The target is a DUF302 domain-containing protein from Candidatus Thioglobus.

Target sequence: MKTNITAKLLLLITGIYFSNTTWANTVISTSVDNTYEDIRSNLIDGIEQRALNISKIYHASDMLNRTKDSISNAKEIYHQAEIIEFCSASISHQLVLANHLNISACPFKIALYTLSNNSKQTHLVYTKLKPLDQQSEAPTIKANKLIQSLIENVTW

Starting minibinder sequence: DVEDIMRQIINNARRILQGQNEEQLLQQILQQLEQAEQQVAQQPQQNQELLRQLFRMRFNVRSLIRRPRRGARRQEEIKKIMEKMVEVLEAFL

A model of the two together, with the target as the first chain:
């Protein structure tokens, strides 16, 4: 009887863990039932409230849709899609002080998009940074936590 | 002192859930969140999780004020945010 309860608990924990993380180990995706414009505006506000600098907004769907007819078998995937690139001076200095190769992690990026076949949800996506070495662990964790907190603000 | 501000926020959030003076109370909650956040940030041993949650609350309350949803969706969002804020603040008290 006790083993049946323990087995059910282990299956529940294992199932949740497996479903949430199996093939998205480096790419973190969240969706929210809100309009693209409201999420975009709130995300930009959140970056600016932290005194972070937006270095570029790449208009990904404009480029993809504009070039679609020149590419064999291309389809319109995104109705709207942008990549917001931003920096934190404090974290960037800590990263390159730890290892000069960490310049490859800058700027930080959050992509946001809606799908052409279902635009009711706005999606936010980023690639989780991996530390290059032991000295990079702390500033890399800070970078990932910063990106996560920005997304969590607009999906609360 | 921070705890007093947090209790005031909880009280005002509950008044909104009861249908009282929504617009005025949202503005008051926003000011109280800013004050609580500042006081926690100035403490020698900062409670980092409380600071994180206060920032999320302030951001979402500001969004309710600046970018209101329409009709029933607005009321649903206000209810969700007020209930979540009370739940989280009570966990720190």

All structures and changes in binding described here were computed, not measured.

The first round made the edit S63D, which left predicted binding about level with the starting design, the initial baseline. Ser63, on the binder's third helix, had hydrogen-bonded to the target's Asn42, and aspartate did the same, adding a charge but no new partner. The binder's Arg69 stopped packing against the target's Asp38. The edit was not kept.

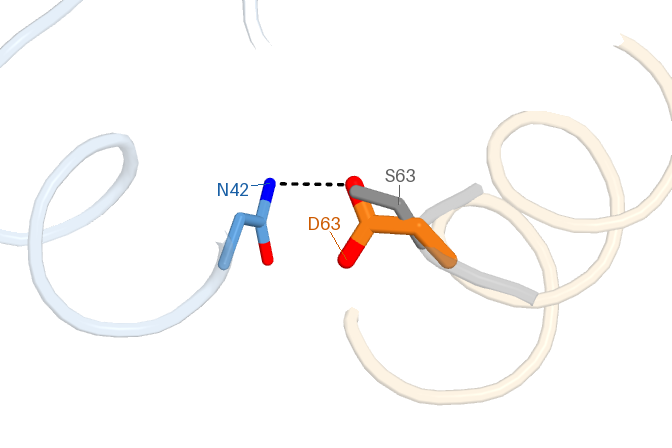
S63D beside the target's Asn42, with the old side chain gray, the new one orange and target residues blue. These views use one predicted model apiece and draw its polar contacts as dashes; some don't hold up in repeat predictions, and the text doesn't count them.

M6I, E34Q and S63A together were neither favored nor disfavored by the calculation, and the baseline stood. Positions 6 and 34, on the binder's first and second helices, had no lasting contact with the target. Alanine at 63 only grazed the target's Asn42, suggesting that the serine's hydrogen bond had been worth little.

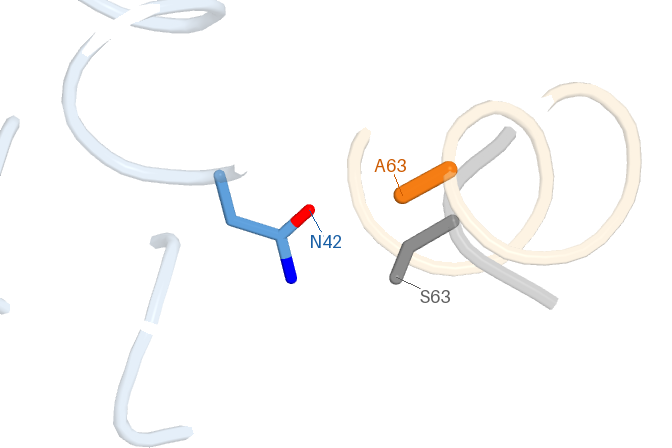
S63A with the target's Asn42.

S63Q came out far ahead in the prediction. Glutamine kept the hydrogen bond to the target's Asn42, packed against it, and also bonded to Asp45 and Gln49. Its longer, neutral side chain can both donate and accept hydrogen bonds, which probably let it bridge polar groups on successive helical turns that serine and aspartate had not reached. This design became the baseline.

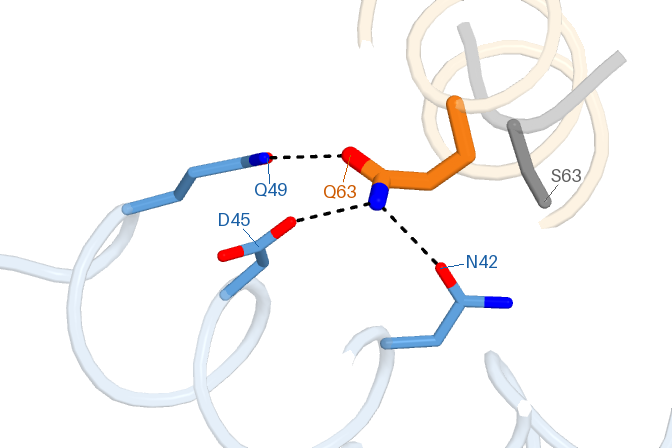
S63Q with the target's Asn42, Asp45 and Gln49.

R67K with K84F brought a large predicted loss and was dropped. The binder's Arg67, in a loop, had lain against the target's Ser41 and formed a salt bridge with Asp45, while Lys84, on the fourth helix, had rested on the target's Trp156. The variant could not be placed reliably, so its contacts were unknown, and either edit could have been responsible.

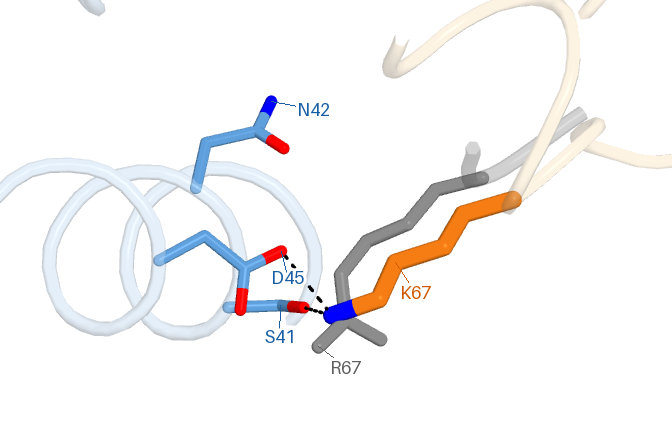
R67K with the target's Ser41, Asn42 and Asp45.

With R69I, the binder was predicted to bind more weakly. Isoleucine could not replace the loop arginine's salt bridge to the target's Asp38 and made no stable contact. The binder's Arg67 switched to Asp38, abandoning Ser41 and its salt bridge with Asp45. One arginine apparently could not serve both acids, and Arg69 was retained.

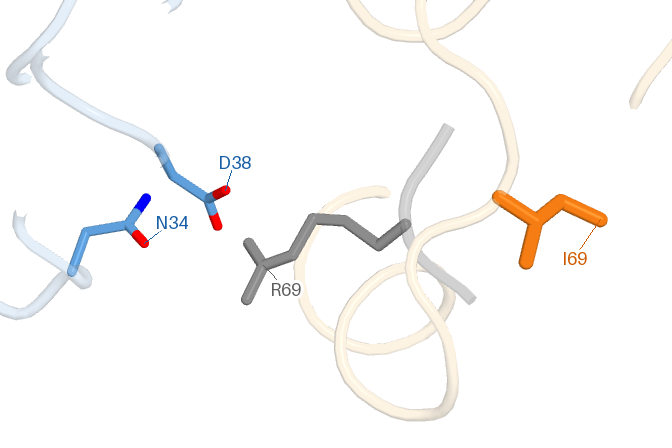
R69I with the target's Asn34 and Asp38.

The calculation strongly disfavored R52T, R67L and M85Y in combination. They removed the charges that had paired the binder's Arg52 with the target's Glu152 and Arg67 with Asp45, and enlarged a residue that had only brushed Trp156. Lost charge pairing was a plausible cause, but no dependable binding arrangement emerged to test it. The baseline held.

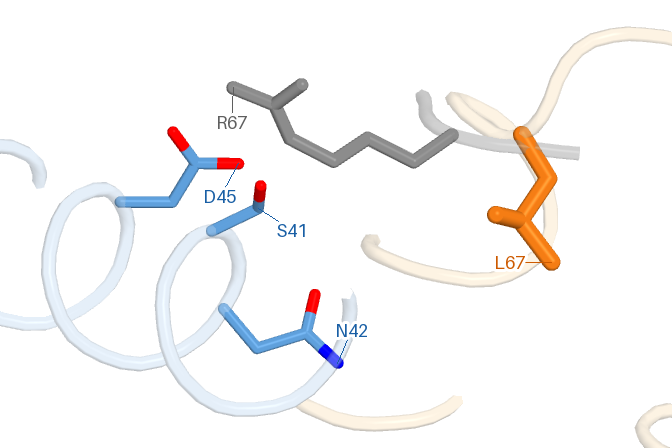
R67L, with the variant laid onto the earlier design's pose, near the target's Ser41, Asn42 and Asp45.

F55H, R66Y and R67I came out behind in the prediction and were discarded. On the third helix, Phe55 had packed against the target's Arg50 and Asn153, whereas histidine hydrogen-bonded to Arg50. Tyr66 lost the arginine's marginal contacts, and Ile67 touched the target's Asp45 without pairing with its charge. The binder's Gln53 also lost a hydrogen bond to Trp156. No edit could be singled out.

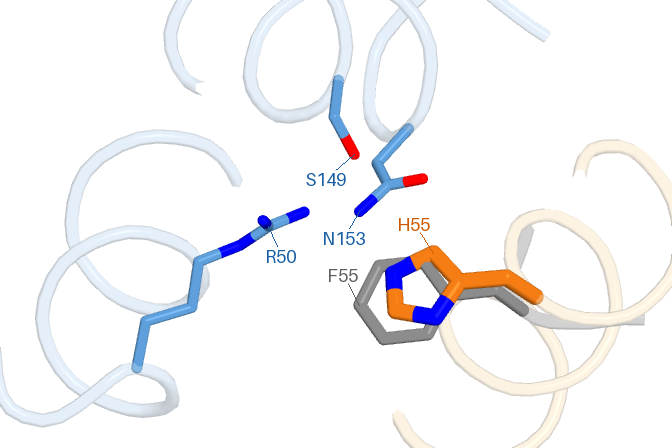
F55H with the target's Arg50, Ser149 and Asn153.

Pairing F59L with N60Q gave a large predicted loss, with no trustworthy placement on the target, and neither was kept. The binder's Phe59 had covered the target's Asn42, Gly46, Gln49, Asn153 and Val154. Glycine leaves room on a helix face for a broad ring, which leucine might fill less well. However, Asn60, which had bonded to the backbone of Asn153 and packed against Trp156, changed too.

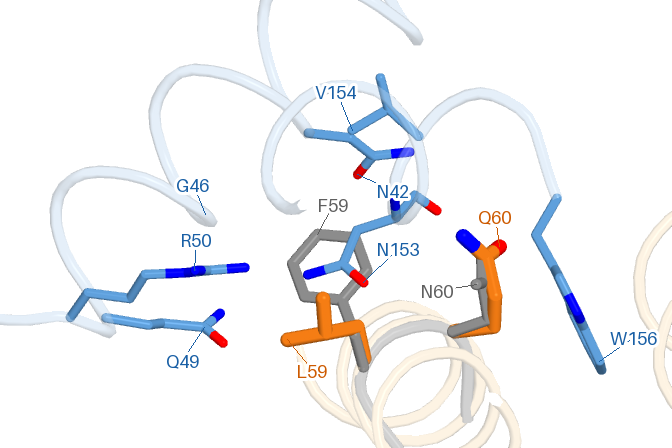
F59L and N60Q, with the variant laid onto the earlier design's pose, near the target's Asn42, Gly46, Gln49, Arg50, Asn153, Val154 and Trp156.

N60Q alone was predicted to bind far more weakly, so Asn60 stayed. Glutamine, longer by a methylene, preserved both the hydrogen bond to the target's Asn153 backbone and the packing on Trp156, leaving the loss unexplained by the contacts. The previous result therefore could not be pinned on Leu59.

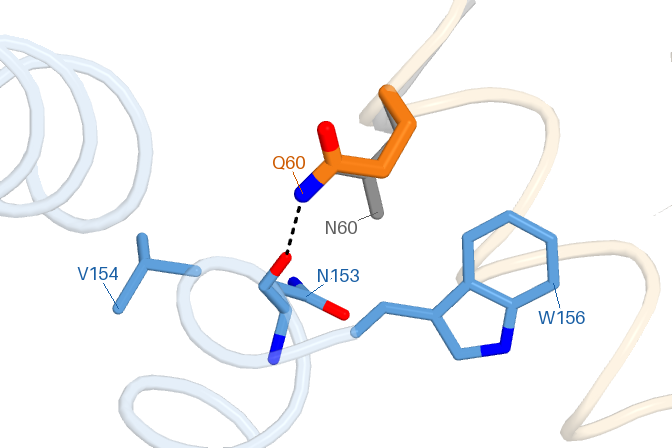
N60Q with the target's Asn153, Val154 and Trp156.

Q48E and R56N produced a large predicted gain, and both entered the baseline. Position 48, on the third helix, made no persistent target contact in either form. Arg56 had bonded to the backbone of the target's Glu152 and lain against Glu152 and Trp156; asparagine bonded to Asn153 while staying against Trp156. The compact amide may have fitted better, though it was not tried alone. The gain came despite the binder's Arg73 losing a salt bridge to Asp38.

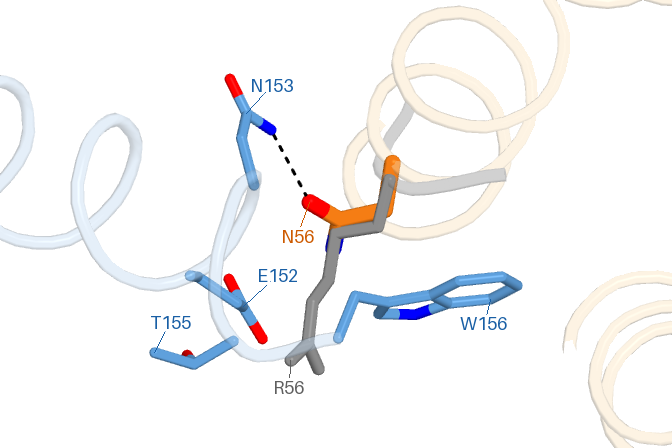
R56N with the target's Glu152, Asn153, Thr155 and Trp156.

L33V made no appreciable difference to the prediction and was set aside. Neither leucine nor the smaller valine at this second-helix position engaged the target.

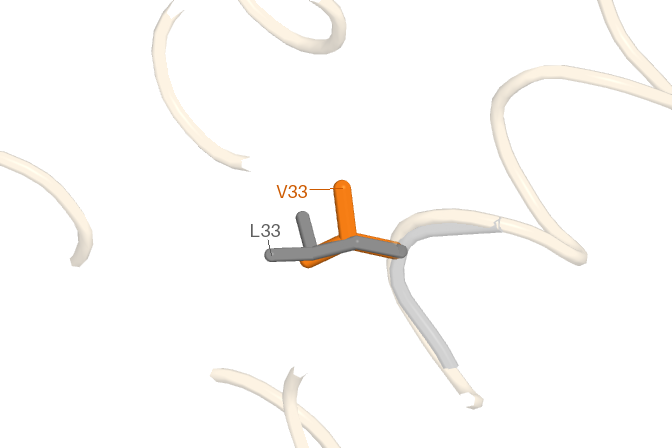
L33V, with the old binder laid onto the new pose and no target residue near enough to draw.

L17A, F55D and N60Q finished roughly even with the baseline in the calculation and were not adopted. Position 17, on the first helix, was out of contact. Asp55 traded the phenylalanine's packing for a salt bridge with the target's Arg50 and a hydrogen bond to Asn153. Gln60 kept the asparagine's contacts, and the binder's Met85 replaced Ile81 against Trp156. The earlier cost of N60Q was absent or offset, perhaps because of Asp55 or the now shorter residue at 56.

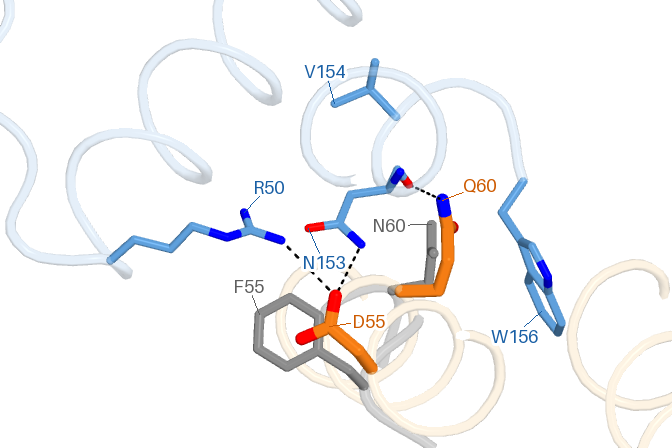
N60Q and F55D with the target's Arg50, Asn153, Val154 and Trp156.

F59E, R66G and R67Q fell far behind in the prediction and were rejected. Of the phenylalanine's broad footprint, Glu59 retained only the target's Asn153. Gly66 made no lasting contact, and Gln67 merely skimmed Asn42, with no salt bridge to Asp45. The binder shifted, and its Gln63 lost the bond to Asn42. New contacts from its Arg52 and Asn56 to Glu152, and from Arg62 to Asp45, apparently could not compensate.

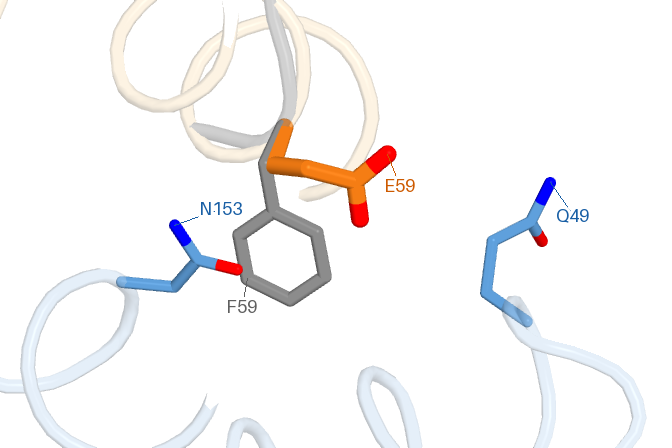
F59E, with the old binder laid onto the new pose, near the target's Gln49 and Asn153.

The combination N60W, R69N and K84M was heavily disfavored by the calculation, leaving the baseline unchanged. Trp60 kept the bond to the target's Asn153 backbone and spread over Asn42, Asn153, Val154 and Trp156, while the binder's Phe59 lost Val154 and gained Asp45. Met84 still packed on Trp156, but Asn69 lost the arginine's links to Asn34 and Asp38. Crowding beside Phe59 and the missing salt bridge were both possible causes.

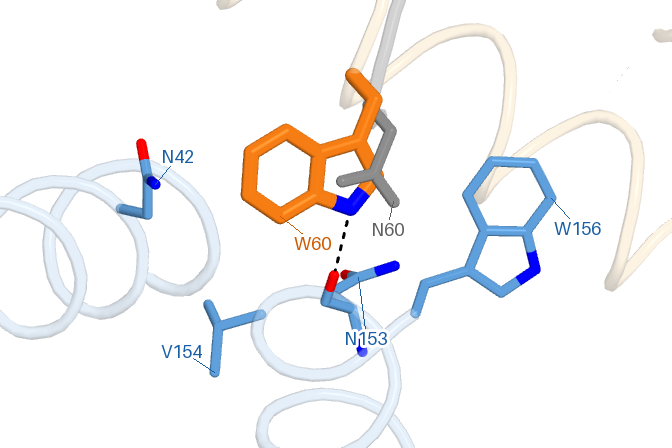
N60W with the target's Asn42, Asn153, Val154 and Trp156.

After R62Q, predicted binding was essentially unchanged. Glutamine on the third helix hydrogen-bonded to the target's Gln49, which arginine had only grazed, and the binder's Arg73 gained a bond to Asn34. Such polar bonds may do little more than replace bonds to water. The baseline kept Arg62.

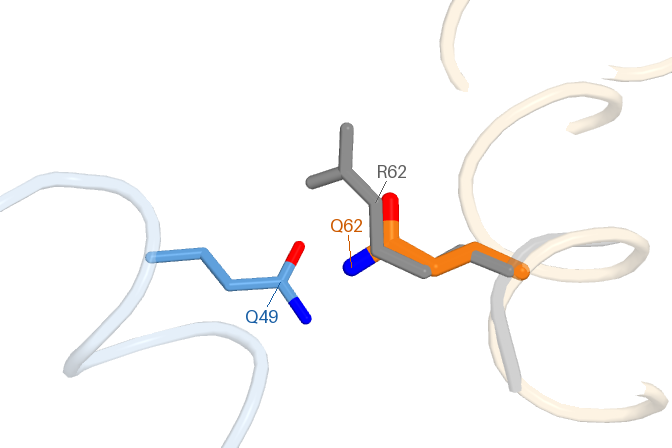
R62Q with the target's Gln49.

Q43E, F55D and N60Q were favored by the calculation and carried forward. Loop position 43 had no stable target contact. Asp55 again paired with the target's Arg50 and bonded to Asn153, Gln60 preserved the contacts of Asn60, and the binder's Asn56 gained a bond to the Asn153 backbone. Charge complementarity at Arg50 was a likely contributor. Yet the same pair of edits had only broken even alongside L17A, so the changes away from the interface may also have mattered.

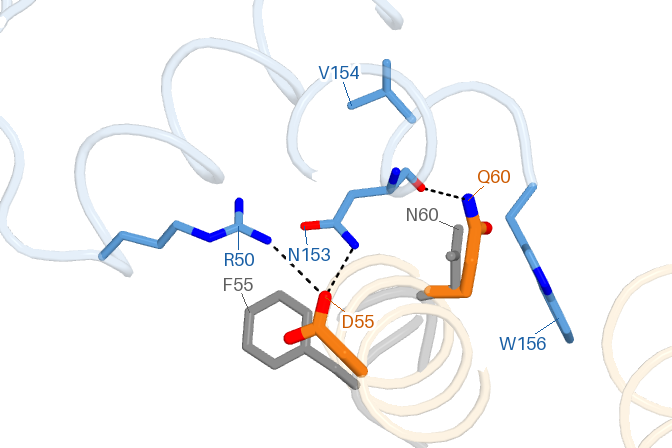
N60Q and F55D with the target's Arg50, Asn153, Val154 and Trp156.

F59M, Q63E and K84G led to a large predicted loss and were not kept. They replaced the binder's central ring with a flexible chain, put a negative charge where Gln63 had bonded to the target's Asn42, Asp45 and Gln49, and removed a side chain from against Trp156. Unlike glutamine, charged glutamate cannot donate a hydrogen bond to Asp45. With no reliable placement of the variant, the cause remained uncertain.

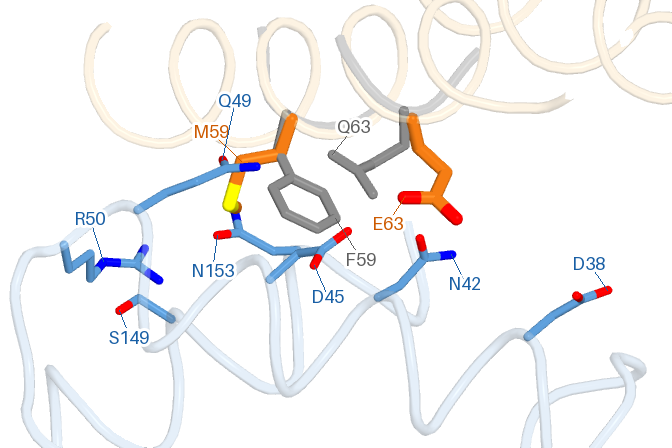
F59M and Q63E, with the variant laid onto the earlier design's pose, near the target's Asp38, Asn42, Asp45, Gln49, Arg50, Ser149 and Asn153.

The best design overall carried Q43E, Q48E, F55D, R56N, N60Q and S63Q. It was predicted to bind far more tightly than the starting design, and its interface was modelled with confidence.

Final sequence: DVEDIMRQIINNARRILQGQNEEQLLQQILQQLEQAEQQVAQEPQQNEELLRQLDNMRFQVRQLIRRPRRGARRQEEIKKIMEKMVEVLEAFL

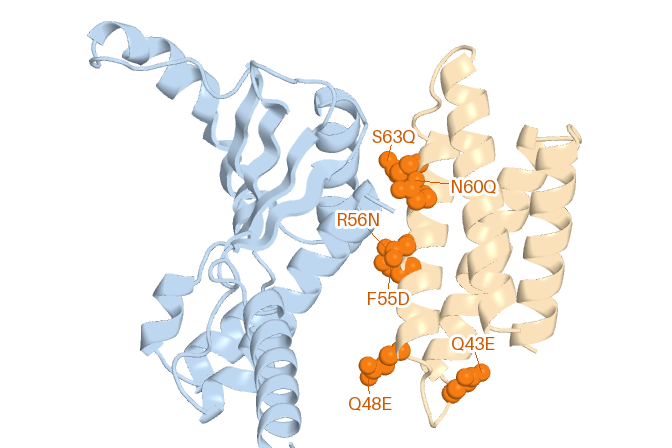
The final complex, with the target pale blue, the binder pale orange and side chains that differ from the start as orange spheres.

Against this target, the predictions favored a third helix with an aromatic ring at binder position 59, over the target's Gly46 and Val154, surrounded by well-matched polar groups. The clearest case was glutamine at 63, spanning the target's Asn42, Asp45 and Gln49. Asparagine at 56 and aspartate at 55, which met the target's Asn153 and Arg50 respectively, were favored as parts of combined edits. Position 60 held an amide against the Asn153 backbone, with glutamine acceptable only alongside Asp55 and Asn56 in the variants tried. Binder arginines at 52, 67 and 69 met the target's Glu152, Asp45 and Asp38, with Arg66 also pairing with Asp45 in the final model, while Asn56, Met57, Gln60, Ile81 and Lys84 packed around the target's Trp156.

The predictions argued against giving up Arg69. Every variant that replaced Phe59, Arg67 or Lys84 also fell behind, as did those with tryptophan at 60 or glutamate at 63, although these edits were never tried alone. Extra contacts did not by themselves assure a predicted gain, and the better designs kept the central ring and the loop arginines while matching the length and charge of nearby side chains to the target.